The target is a nuclear transport factor 2 family protein from Brochothrix thermosphacta.

Target sequence: MTIQLPDSVRNYFQASNTYESDILLDCFVEDAIFDDIGTIYTGRVAIKNHLVQENNDLNTHTSILKGVKVKDDYLVTAKVSGDFAGSPINFNFLFTTKNEKISKIKISLVD

Starting nanobody sequence, numbered sequentially: DVQLVESGGGLVQPGGSLRLSCAASESISISDQMAWYRQGPGEQRELVAVITGDGVTNYADSVKGRFTISRDNAKNMVYLLMSNLRPEDTAVYYCNRLFKGPWGQGTQVTVSS

A model of the two together, with the target as the first chain:
Amino acid sequence: MTIQLPDSVRNYFQASNTYESDILLDCFVEDAIFDDIGTIYTGRVAIKNHLVQENNDLNTHTSILKGVKVKDDYLVTAKVSGDFAGSPINFNFLFTTKNEKISKIKISLVD
Amino acid sequence: DVQLVESGGGLVQPGGSLRLSCAASESISISDQMAWYRQGPGEQRELVAVITGDGVTNYADSVKGRFTISRDNAKNMVYLLMSNLRPEDTAVYYCNRLFKGPWGQGTQVTVSS
């Protein structure tokens, strides 16, 4: 069952798929943390730069499969496809929000 | 191109343990995330474990608590310690840099009584 996701989370996925770097930047608080399968990026500028680089390098596309609220966080299961070995792969994106913007994303593997 | 050779597979009873090894032909960059994948009979290849250059690990839920990925950067080796094996863990196991190809031959793990 997919719940209504915050604007910042929906905008994150939309901007990621359209490669709109200014919109990606605006999704995050200034000191946001992005835990990309154990690699940590700190600060929204660093996060935006990483996402833009990865999108360009791998031509990624992300499709939301499921979203649920877990306490004060949002757990989104999404399929990620692109120019990488093993594509597509499903991942869990755990979003924490603050002041209606993303303060943390943790990406982890799904069964 | 870096070649990766998997070994350590075999036939084991349910509840048993195996340690898989992955030897790289050249130095693996510290910045490369290394991964184990598996492909069971008639299934798509799935990602089961990832380790960063500085040792942070991530596991698929189906293997969490039972499998341990590790790496030895000095020896250009990646390992997968598998414990409490189940028949559904039966698969060919492949090692690679995360999201990279080509694939090696893999190593067969068969869990059967």

All structures and effects on binding described here are computational predictions, not measurements.

The first trial combines N58->R and Y59->E in the nanobody's CDR2 with F99->M and G101->N in CDR3. N58 rests against target I37, S108 and L109, hydrogen bonding to the L109 backbone, while F99 meets target F84, I89 and F91 and shares a backbone hydrogen bond with A85. Y59 and G101 only graze target L109 and A85, respectively. The variant is predicted to bind worse and has no reliable binding geometry. Losing an aromatic ring from a hydrophobic patch may contribute, although the mutations cannot be separated.

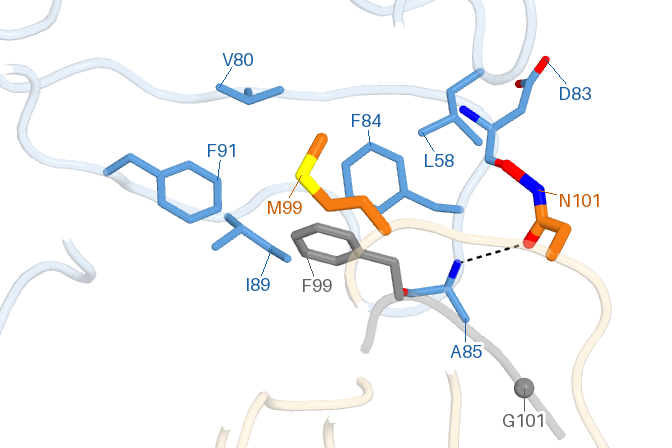
F99->M and G101->N near target F84, A85, I89 and F91, with old side chains in gray, new ones in orange and target residues in blue. In every panel, a dashed line is a polar contact in that particular model; the description keeps to bonds found in a majority of the models.

Trial 2 pairs Q33->L in CDR1 with K100->Y. Q33 hydrogen bonds to the backbone of target I37, and K100 brushes target A85. The pair is expected to reduce affinity, and the complex becomes uncertain. Leucine cannot form a side-chain hydrogen bond, which is one plausible cause.

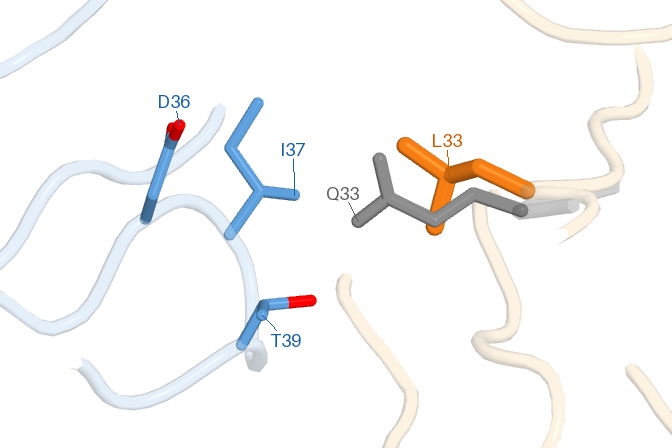
Q33->L, overlaid on the parent's pose, near target D36, I37 and T39.

Trial 3 introduces Q33->N, T52->V, N58->D and F99->L. T52 lies against target G38 in CDR2, and the other residues make the contacts already described. The predicted effect is negative, with no dependable placement of the nanobody. Shorter side chains at 33 and 99 may fail to reach their partners.

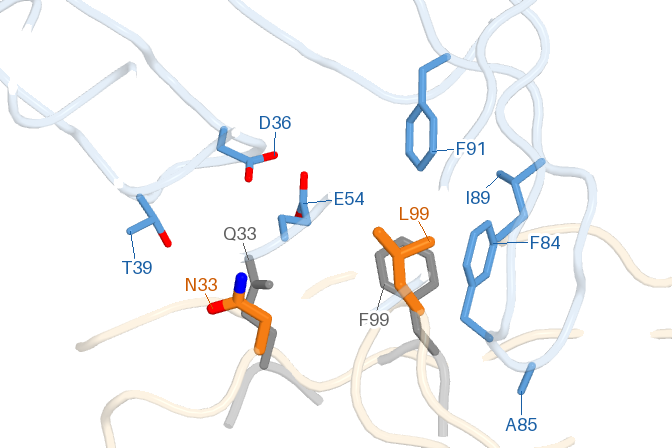
F99->L and Q33->N with target D36, T39, E54, F84, I89 and F91.

In trial 4, Q33->L, N58->L, Y59->L and K100->Y replace residues that touch target I37, S108, L109 and A85. This combination is predicted to weaken binding, again without a settled arrangement. The leucines remove polar groups at 33 and 58, and added hydrophobicity appears not to compensate.

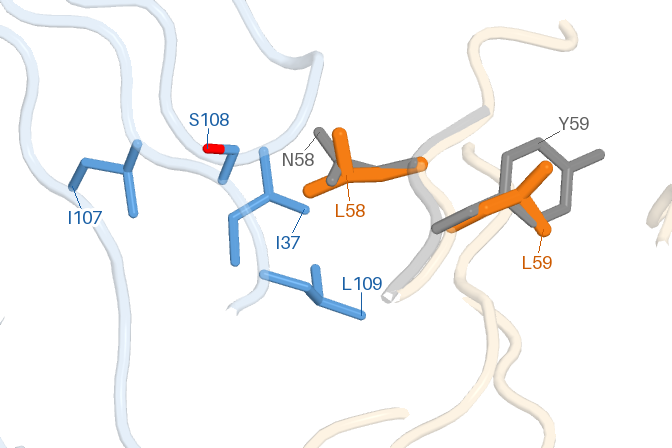
N58->L and Y59->L, overlaid on the parent's pose, near target I37, S108 and L109.

Trial 5 combines K100->Y with G101->S, at CDR3 positions that only skim target A85. The variant is predicted to bind better and becomes the parent sequence. The new side chains still make only light contact, Y100 with target A85 and S101 with F84 and A85. However, nanobody F99 now reaches target L58, and framework W103 reaches target G86, so the mutations may help by repositioning the loop. The result also points to Q33->L as the likelier liability in trial 2.

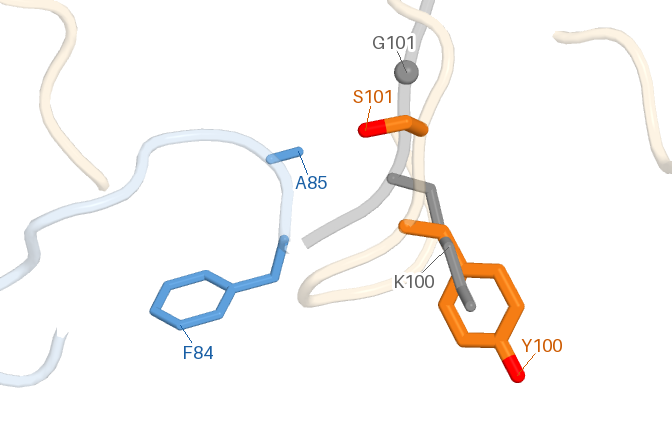
G101->S and K100->Y beside target F84 and A85.

Trial 6 tests Y59->I and N96->F, whose original residues lie at the fringe of target L109 and A85, respectively. Binding is predicted to be much weaker, and no clear complex emerges. Such marginal contacts do not explain the loss, though a bulky ring at the base of CDR3 could disturb the loop.

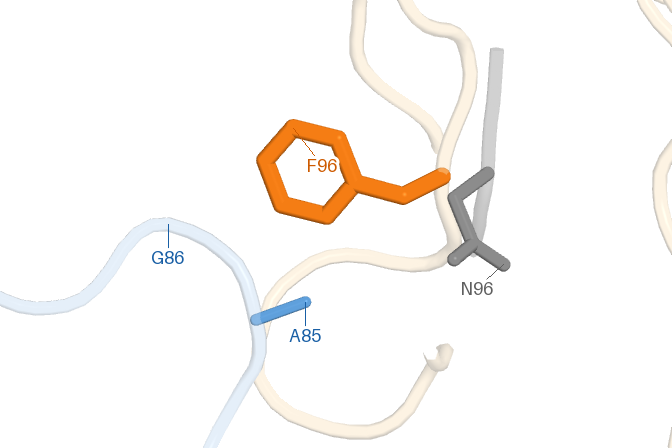
N96->F near target A85 and G86.

In trial 7, T52->N and V56->T alter the CDR2 residues that sit against target G38. The predicted effect is strongly negative, and the binding mode is unresolved. Glycine has no side chain and allows a close approach, so this spot may be sensitive to small changes in shape.

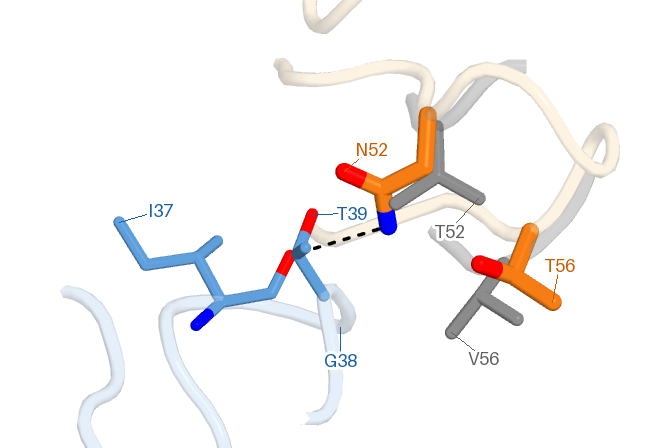
T52->N and V56->T near target I37, G38 and T39.

Trial 8 makes I30->S and Q33->R in CDR1. I30 has no stable target contact, whereas Q33 in the current parent hydrogen bonds to target T39 and the backbones of D36 and I37. The pair is expected to enhance affinity, and both mutations are carried forward. R33 keeps the hydrogen bond to the D36 backbone and forms salt bridges with target D36 and E54, while S30 stays out of contact. A long, positive side chain reaching these carboxylates is the likely benefit, although it is not tested alone.

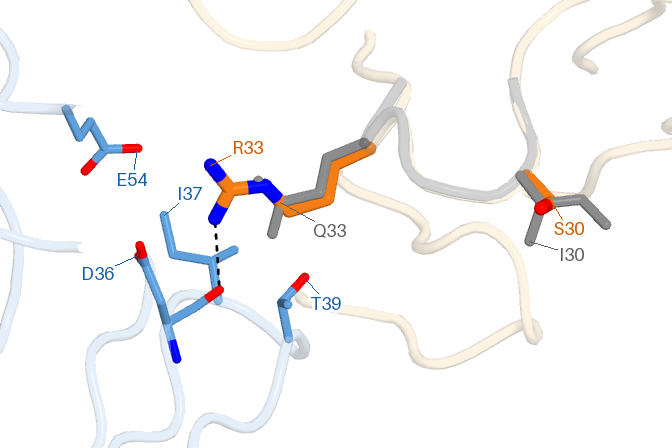
Q33->R and I30->S with target D36, I37, T39 and E54.

Trial 9 combines V50->L, N58->T, Y59->R and F99->L. V50 and N58 both contact target I37 and L109, Y59 grazes L109, and F99 lies against target F84, I89 and F91. The variant is predicted to bind far more weakly and cannot be placed reliably. Reshaping the contacts with both hydrophobic patches at once may spoil their fit.

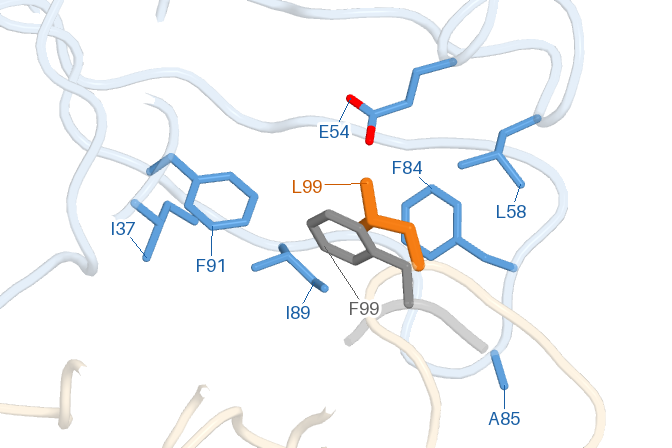
F99->L among target I37, L58, F84, I89 and F91.

Trial 10 applies Y59->P and L98->I to residues with only glancing contact to target L109 and I37, respectively. These mutations are expected to reduce affinity sharply, leaving the orientation in doubt. The cause may lie within the nanobody, since proline removes a backbone hydrogen-bond donor and isoleucine branches close to the backbone.

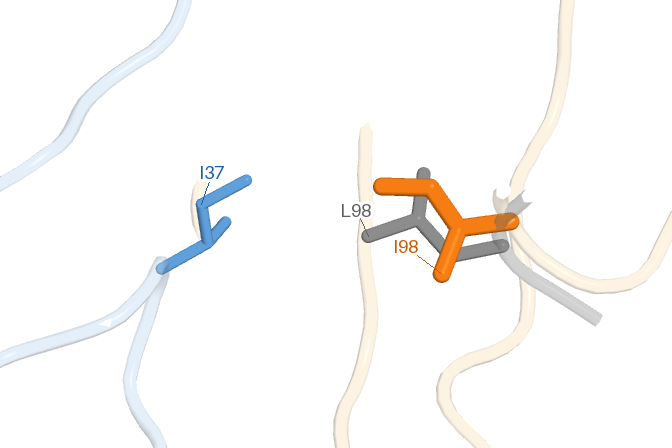
L98->I next to target I37.

Trial 11 pairs V56->R, at the contact with target G38, and Y59->F, at the edge of target L109. The variant is predicted to bind worse. R56 nevertheless keeps the G38 contact and adds a hydrogen bond to its backbone, and F59 touches L109 as lightly as tyrosine does. These contacts do not account for the decline.

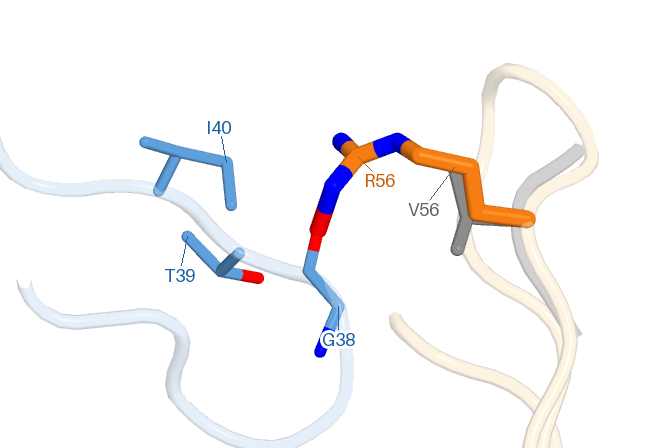
V56->R near target G38, T39 and I40.

Trial 12 introduces D32->Y, T52->S, V56->N and Y59->I. D32 has no persistent target contact, T52 and V56 rest on target G38, and Y59 brushes target L109. The set is predicted to strengthen binding greatly and becomes the new parent sequence. S52 and N56 each hydrogen bond to the G38 backbone while staying in close contact, whereas Y32 and I59 remain peripheral. Nanobody R33 and L98 now press against target I37, and F99 loses target I89. Compact, neutral polar side chains plausibly suit the exposed backbone at G38, but no single mutation can be credited. The tolerance of I59 here makes N96->F the likelier problem in trial 6.

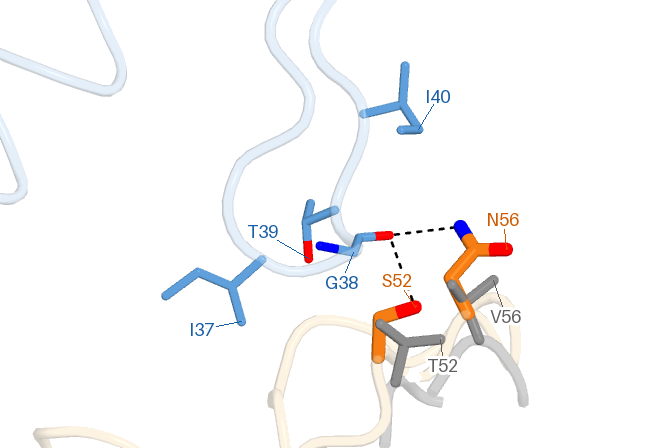
T52->S and V56->N with target I37, G38, T39 and I40.

In trial 13, S52->R replaces a hydrogen-bonding partner of target G38, and F99->M replaces the ring that contacts target L58, F84 and F91. The predicted effect is strongly negative, with no well-defined complex. Arginine may be too large for the space at 52, and flexible methionine may fill the aromatic patch poorly.

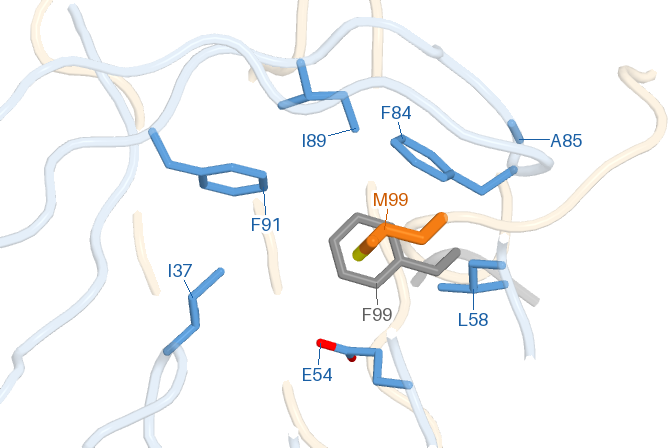
F99->M among target L58, F84, I89 and F91.

Trial 14 makes N56->D and Y100->W. N56 hydrogen bonds to the backbone of target G38, and in this parent Y100 hydrogen bonds to target D57 and leans on target L58. The variant is predicted to bind much worse. D56 retains only slight contact with G38, and W100 gives up the helix residues D57 and L58 for a light touch on A85, although F99 regains target I89. The lost hydrogen bonds probably matter: aspartate lacks the amide donor of asparagine, and tryptophan lacks the tyrosine hydroxyl.

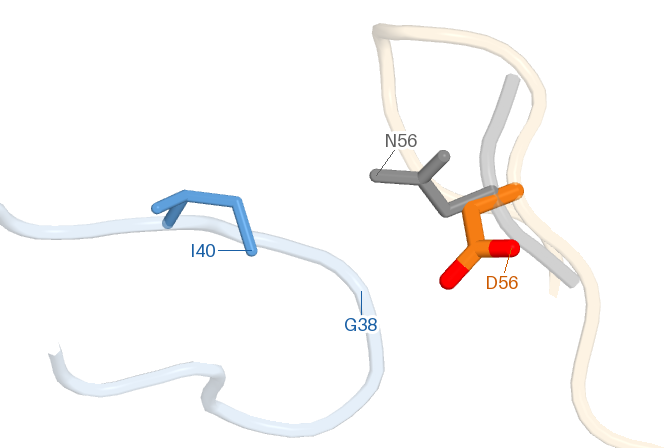
N56->D near target G38 and I40.

Trial 15 combines N56->K, at the hydrogen bond to target G38, with L98->P, at the contact with target I37. A large reduction in affinity is expected, and the docking is indeterminate. Lysine may be too long to reproduce the asparagine geometry, while proline could both distort CDR3 and leave I37 less covered.

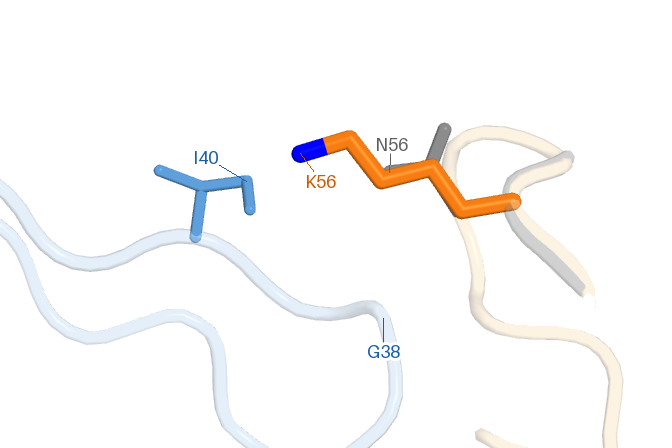
N56->K, overlaid on the parent's pose, near target G38 and I40.

Trial 16 tests F99->R and Y100->R. The original rings together engage target D57, L58, F84 and F91. The pair is predicted to weaken binding severely, with no credible bound arrangement. Although acidic target residues lie nearby, placing charges against a largely hydrophobic surface is probably costly.

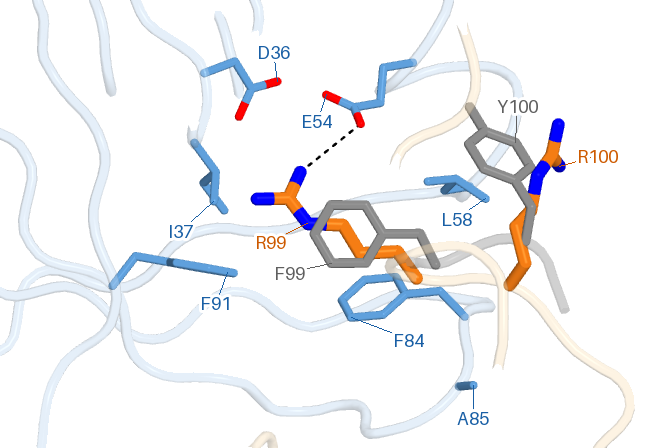
F99->R and Y100->R with target D36, E54, L58, F84 and F91.

The best design is that of trial 12, which carries I30->S, D32->Y, Q33->R, T52->S, V56->N, Y59->I, K100->Y and G101->S. It has a confidently modelled interface and is predicted to bind far more tightly than the starting nanobody.

Final sequence: DVQLVESGGGLVQPGGSLRLSCAASESISSSYRMAWYRQGPGEQRELVAVISGDGNTNIADSVKGRFTISRDNAKNMVYLLMSNLRPEDTAVYYCNRLFYSPWGQGTQVTVSS

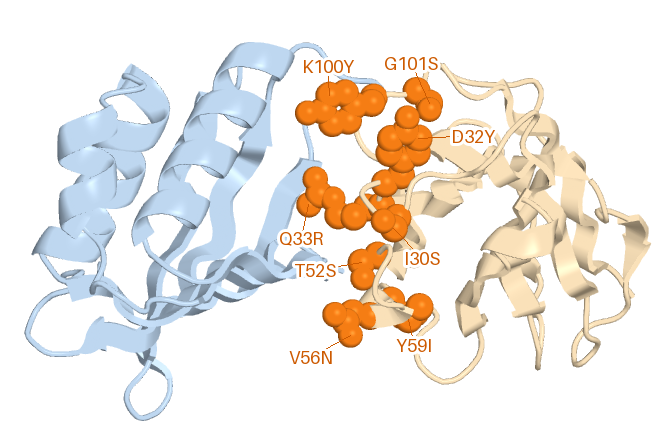
The final complex, with the target in pale blue, the nanobody in pale orange and side chains that differ from the start as orange spheres.

Against this target, the predictions favor a long, positive side chain at nanobody position 33 to pair with target D36 and E54, and compact, neutral hydrogen-bonding residues, S52 and N56, at the backbone of target G38. They favor aromatic rings in CDR3, with F99 against target L58, F84 and F91, and Y100 against target L58 and hydrogen bonded to D57. Nanobody V50, N58 and L98 cover target I37, with V50 and N58 also reaching L109. The framework contributes through L47 on target I89, F91 and L109, W103 on A85 and G86, and backbone hydrogen bonds from D61 and S62 to target D111, despite the like charges of D61 and D111.

The predictions disfavor variants that replace F99 or N58, shorten the side chain at 33 or make it nonpolar, place charge at 52 or 56, add bulk at 96, exchange Y100 for tryptophan or arginine, or put proline at 59 or 98. Because every trial changes more than one residue, these preferences are inferred from combinations of mutations.